Nanobody design against a bacterial Ada metal-binding domain

The only tryptophan in the target, a bacterial protein containing an Ada DNA repair metal-binding domain, sits on a helix in a site that also offers two leucines and two glutamates. The binder is a nanobody, numbered sequentially rather than by an antibody scheme. All structures and changes in binding here are computed, not measured.

Target: MPIRHIAYEDAEIRSKIRTAEICFAGNRKLKIYGKLSCRSGKRMLRQNRVFFASEKQALLCEYRPCGHCMRAEFVKWKNTEIQQM

Starting design: QVQLVESGGGLVQPGGSLRLSCAASGFTFEYFKMNWYRQVPGQGLEWVTSIGLAGTLKYADSVKGRFTVSRDNPKSTVSLQMNSLKPEDTGVYYCMALSHINGPTTHWGQGTQVTVSS

Computed backbone of the complex, before any changes:
Amino acid sequence: MPIRHIAYEDAEIRSKIRTAEICFAGNRKLKIYGKLSCRSGKRMLRQNRVFFASEKQALLCEYRPCGHCMRAEFVKWKNTEIQQM
Amino acid sequence: QVQLVESGGGLVQPGGSLRLSCAASGFTFEYFKMNWYRQVPGQGLEWVTSIGLAGTLKYADSVKGRFTVSRDNPKSTVSLQMNSLKPEDTGVYYCMALSHINGPTTHWGQGTQVTVSS
Repeated sequence: MPIRHIAYEDAEIRSKIRTAEICFAGNRKLKIYGKLSCRSGKRMLRQNRVFFASEKQALLCEYRPCGHCMRAEFVKWKNTEIQQM
Repeated sequence: QVQLVESGGGLVQPGGSLRLSCAASGFTFEYFKMNWYRQVPGQGLEWVTSIGLAGTLKYADSVKGRFTVSRDNPKSTVSLQMNSLKPEDTGVYYCMALSHINGPTTHWGQGTQVTVSS
């Protein structure tokens, strides 16, 4: 399960980032994941923020790459996803 | 060798039911979102339903309430229960597997014919 930001103190999150326990962040409402350095990701509300150890973990939770900080990955993701209504 | 094999198609009267099955082999099934598409005569491929890696279900508006998709990861199968079938549901139904883990990958089955006719 992804780590929810609201379940931890900021110092604990910073420690997990330093030890590479956390490598990606995500928005649980939008189901978008991105790099920890993402400017758009840093603006999201704490209640929506989750963390992942890996890209694989995020994808297994059905998150998609961020169209800003992971544009190349997002383009590949979009081109593979064919959702017609 | 990657395979997706659909089964369970056939001829059924309007209002009837069919259950399609798709057996997968040759890849890590649980890493894939599973999809059903159909080829309706004269209308290209149409997306029908998806079931995600975490069980998220999505349906085309034309089948909501009538079709139910499910997956069995231990058996590497995805199923499509089709109820209240209409002549408009006639087509070739394809199973499709899609994953973004370790790069984008898609696999297609060969299809199974569903015919809804009096």

Initially, binder Y31 in CDR1 meets target K56 and L60, while K33 forms a salt bridge with target E81. CDR2 hydrogen-bonds to the target's loop residue E62, and CDR3 lies against helical L59, L60, W77, T80 and E81. Substitutions always refer to the binder.

Round 1 combines G55L in CDR2 with L98P and H100N in CDR3, and is predicted to be a large regression from the starting design. G55 made a backbone hydrogen bond to target E62, L98 touched T80 and E81, and H100 lay against L59, W77, T80 and E81, hydrogen-bonding to W77 and E81. The variant cannot be placed reliably. Losing the ring or constraining the backbone with proline could each contribute.

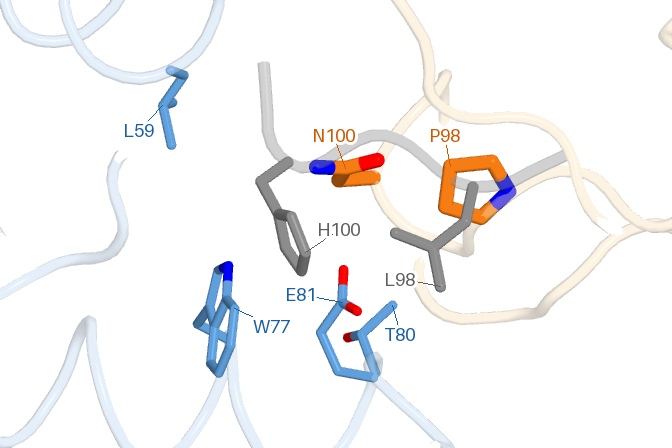
H100N and L98P overlaid on the earlier pose near target L59, W77, T80 and E81, with old side chains gray, new ones orange and target residues blue. Dashes in these pictures mark polar contacts in a single prediction; the text goes by what most predictions agree on, which may be fewer bonds.

If you make Y31R in round 2, predicted binding drops sharply. The tyrosine hydrogen-bonded to target K56 and packed against it and L60, whereas arginine yields no dependable pose. A positive charge beside that lysine is probably unwelcome.

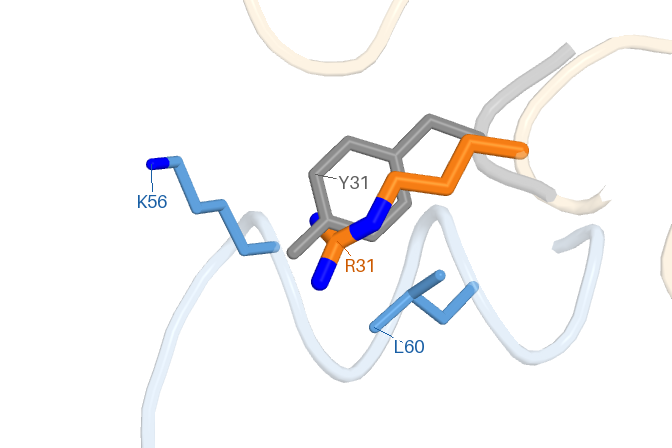
Y31R beside target K56 and L60.

With L53F, A54E and I101Y in place for round 3, modelled binding is far weaker, with no convincing complex. Binder L53 rested on target L60, A54 on E62, and I101 on L59 and L60. Glutamate beside E62 may be repelled, and the rings may crowd the leucines, but these effects cannot be separated.

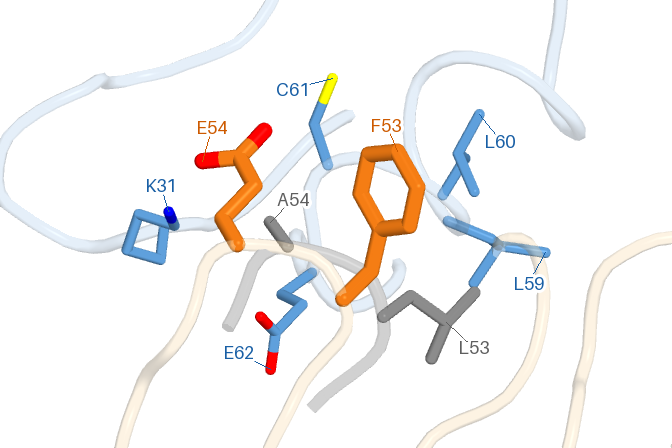
A54E and L53F near target K31, L59, L60, C61 and E62.

Following P104S in round 4, the binder is expected to hold about as tightly as before. Serine keeps this CDR3 position against target T80 and adds a hydrogen bond to it, without evident benefit. Proline stays.

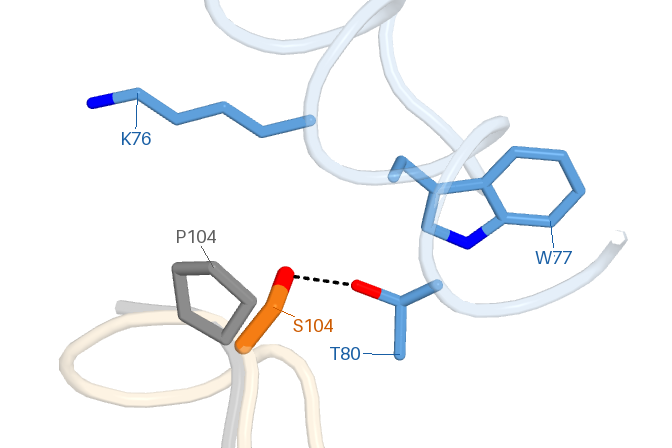
P104S with target K76, W77 and T80.

Round 5, with E30Q, T56R and T106I, is a predicted regression. In CDR1, position 30 loses its faint contact with target L60, while in CDR3, I106 settles against T80. Binder T56 hydrogen-bonded to E62 through backbone and side chain, but arginine only grazes it, and G55 loses its bond too. That disruption plausibly outweighs the new packing, despite the complementary charge.

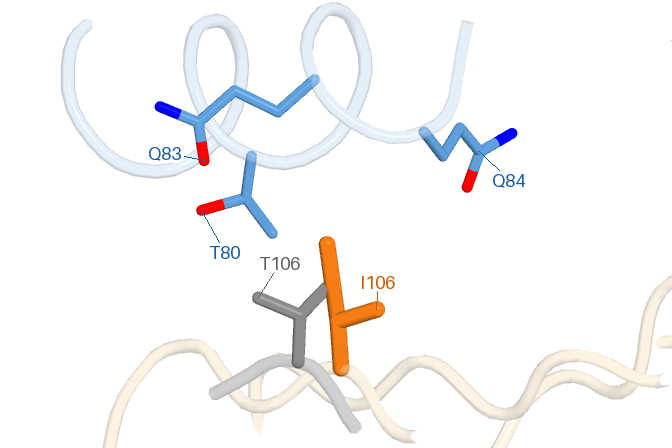
T106I near target T80, Q83 and Q84.

Make G55F in round 6 and computed binding stays put. The backbone bond to target E62 survives, suggesting that this position works through its main chain. Binder framework residue Y37 gains a hydrogen bond to Q84, but the substitution is not kept.

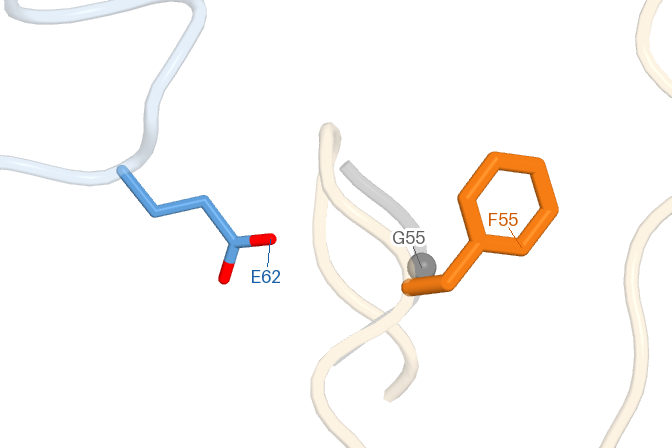
G55F beside target E62.

With G55F and P104E together in round 7, predicted binding again matches the running best. F55 retains the backbone bond to target E62. Glutamate adds packing against K76 and a hydrogen bond to T80, though no salt bridge appears. Neither is adopted.

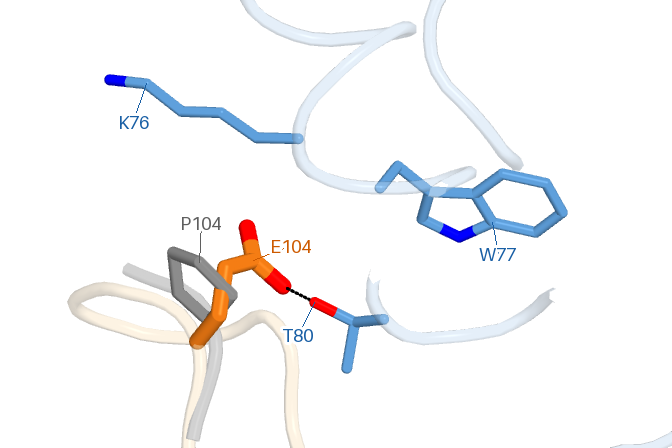
P104E with target K76, W77 and T80.

After L53Y in round 8, the binder should bind about as well, according to the prediction. Tyrosine extends the leucine's contact with target L60 to E62. A ring evidently fits here, so bulk at 53 is a doubtful explanation for round 3. Leucine remains.

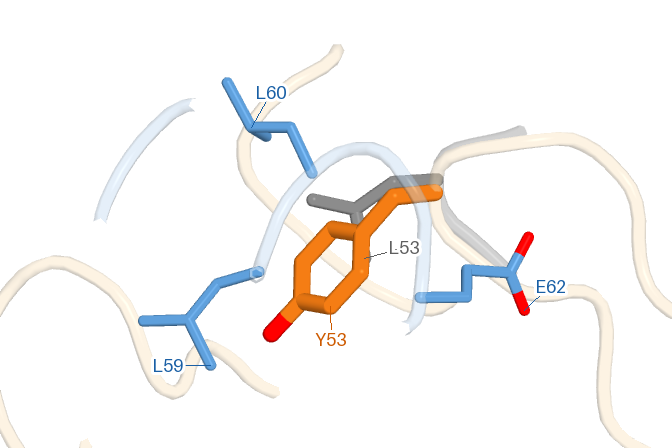
L53Y near target L59, L60 and E62.

Round 9 brings L53P, G55F and T106K, a predicted improvement on the running best. Proline touches target E62 as well as L60, and F55 keeps its backbone bond. Where T106 merely brushed T80, lysine lies against it and hydrogen-bonds to the backbone of T80 and Q83. Proline may steady CDR2, and lysine may suit the carbonyls near the helix end. G55F was neutral alone, but neither partner is isolated. All three carry forward.

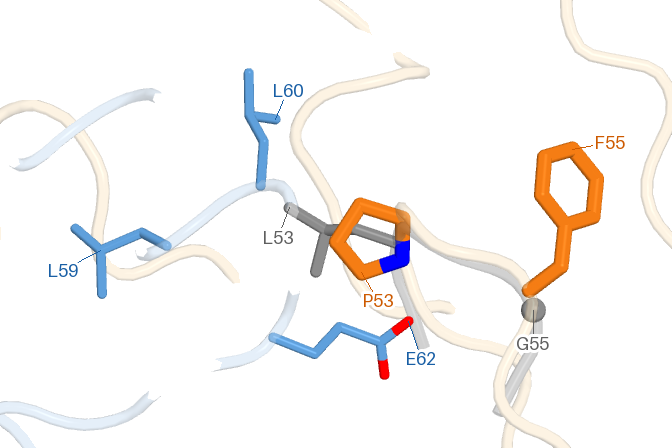
L53P and G55F with target L59, L60 and E62.

If you add L98V and H100Y in round 10, predicted binding goes up. Valine largely withdraws from target T80. Tyrosine covers the same L59, W77, T80 and E81 as histidine, keeping the hydrogen bond to E81 but losing the one to W77. The larger ring may fill this partly hydrophobic patch better. The pair joins the running best.

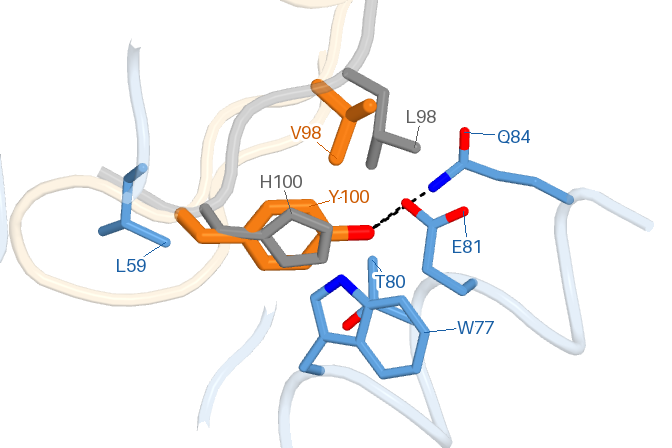
H100Y and L98V among target L59, W77, T80, E81 and Q84.

With P104V in round 11, modelled binding is stronger, and valine is kept. Proline by now touched target K76 and T80, while valine touches only K76. New hydrogen bonds link binder K33 to Q84 and K106 to T80, so the gain may come from how the whole binder seats.

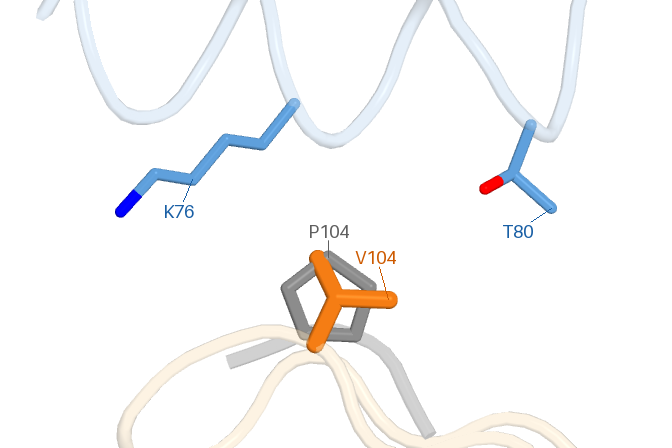
P104V beside target K76 and T80.

Following Y31E and V98L in round 12, the binder is predicted to bind as tightly as the running best. Glutamate replaces tyrosine's hydrogen bond to target K56 with a salt bridge and still touches L60, consistent with the charge argument from round 2. Leucine regains T80, but binder K106 loses contacts there and V104 leaves K76. Gains and losses may cancel, and neither substitution is retained.

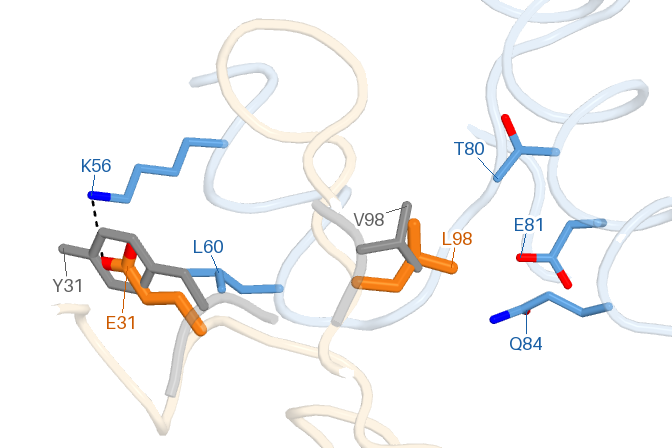
Y31E and V98L with target K56, L60, T80, E81 and Q84.

Round 13, P53K, is a large computed regression. Proline sat against target L60 and E62, while lysine leaves the pose unresolved. Since leucine and tyrosine were also accommodated, the likely problem is placing a charge against L60, even with E62 nearby.

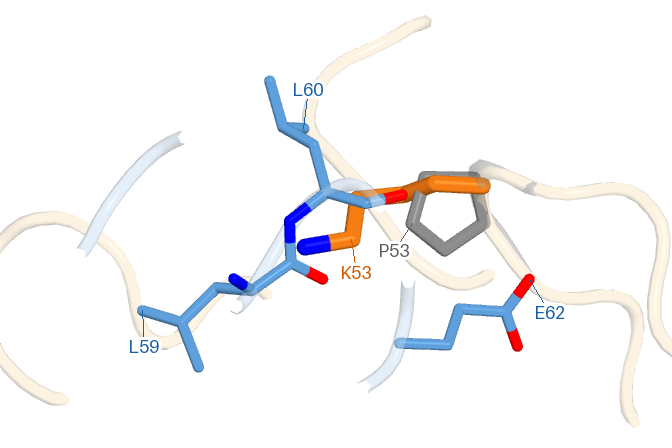
P53K overlaid on the earlier pose near target L59, L60 and E62.

Make F55L in round 14 and predicted binding holds level, so phenylalanine stays. Leucine preserves the backbone bond to target E62, as glycine and phenylalanine did. This suggests that the CDR3 substitutions were the trouble in round 1.

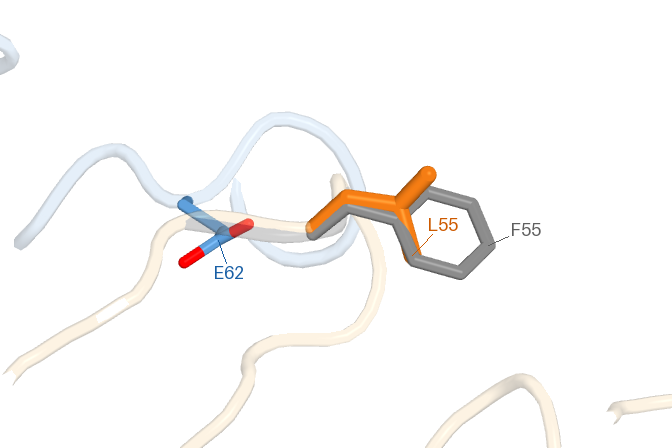
F55L beside target E62.

With V104T in round 15, expected binding is far weaker. Valine's contact with target K76 disappears and the pose shifts. Binder N35 and W47 lose Q84, and K106 loses a hydrogen bond to T80. Polarity alone is a poor explanation, since serine and glutamate were tolerated in an earlier design. The contacts do not reveal why so small a change moves the binder.

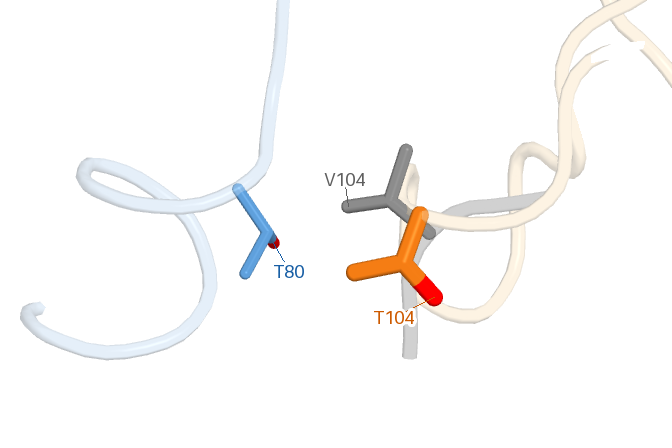
V104T near target T80, with the old binder overlaid on the new pose.

After Y100D in round 16, the binder is predicted to bind much less tightly, and no trustworthy pose emerges. Aspartate removes the ring that covered target L59, W77 and T80 and would put a negative charge beside E81. Both probably hurt.

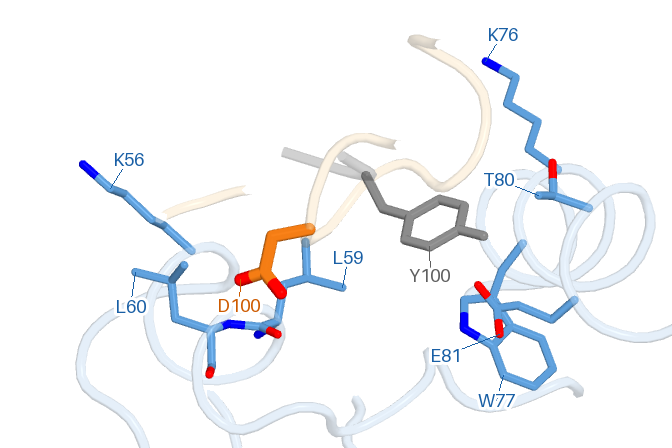
Y100D overlaid on the earlier pose amid target K56, L59, L60, K76, W77, T80 and E81.

Round 17 combines P53R, Y100V and I101Q, a large predicted regression with no settled pose. Position 53 becomes charged beside target L60, position 100 loses its ring beside W77, and a polar amide replaces the isoleucine against K56, L59 and L60. The first two echo earlier losses, but blame cannot be apportioned.

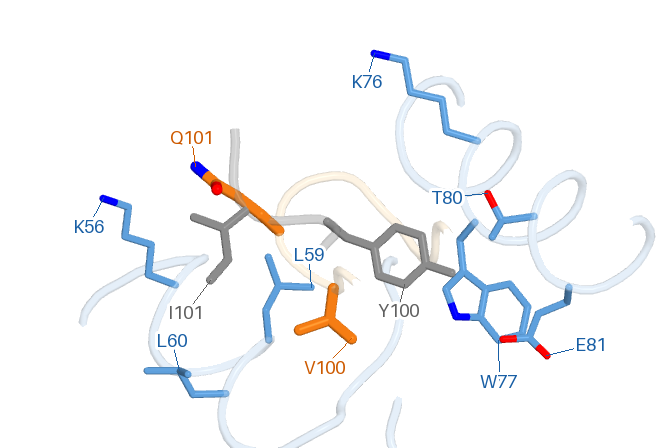
Y100V and I101Q near target K56, L59, L60, K76, W77, T80 and E81.

If you make T56H in round 18, computed binding barely moves. Histidine keeps the backbone bond to target E62 but gives up threonine's side-chain bond, while binder S50 gains one to Q84. The side-chain bond therefore seems dispensable. Threonine stays.

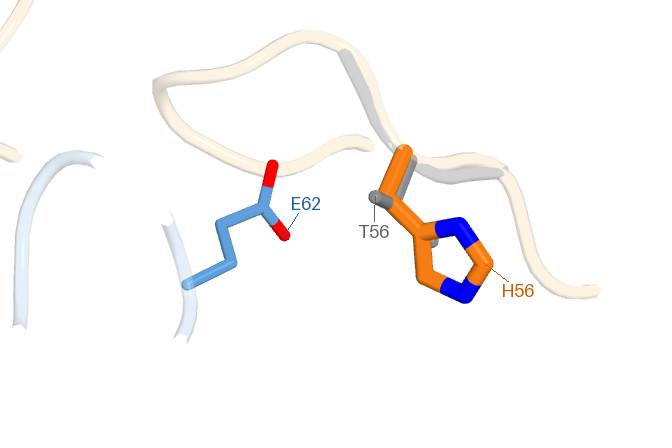
T56H beside target E62.

The best design overall is the one from round 11, carrying L53P, G55F, L98V, H100Y, P104V and T106K. It is predicted to bind far better than the starting design, with a confidently modelled interface.

Final design: QVQLVESGGGLVQPGGSLRLSCAASGFTFEYFKMNWYRQVPGQGLEWVTSIGPAFTLKYADSVKGRFTVSRDNPKSTVSLQMNSLKPEDTGVYYCMAVSYINGVTKHWGQGTQVTVSS

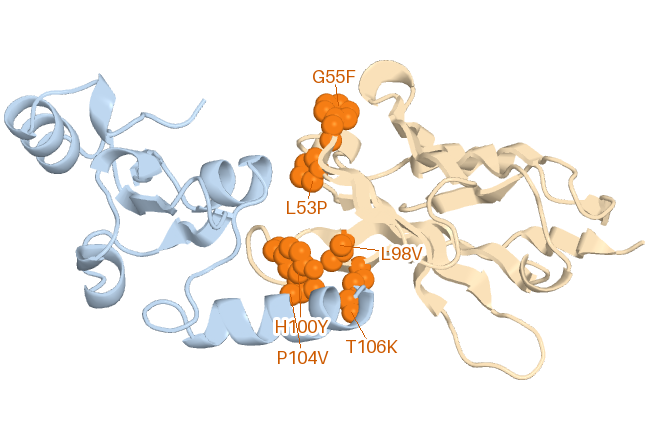
The whole final complex, with the target pale blue, the binder pale orange and side chains that differ from the start as orange spheres.

The predictions favor an aromatic ring at binder position 100, covering target L59, W77 and T80 and hydrogen-bonding to E81. Beside it, I101 covers the target leucines, though it was never varied alone. Position 53 suits an uncharged residue against L60, and position 31 suits tyrosine or glutamate facing K56. The backbone of binder residues 54 to 56 should stay bonded to E62, with latitude in the side chain at 55.

Along the tryptophan's helix, the favored design places V104 against target K76 and K106 against T80. Binder K33 pairs with E81 and joins N35, Y37 and W47 around Q84. The predictions argue against arginine at 31, positive charge at 53, small or acidic residues at 100 and threonine at 104, and they often leave an extra hydrogen bond unrewarded.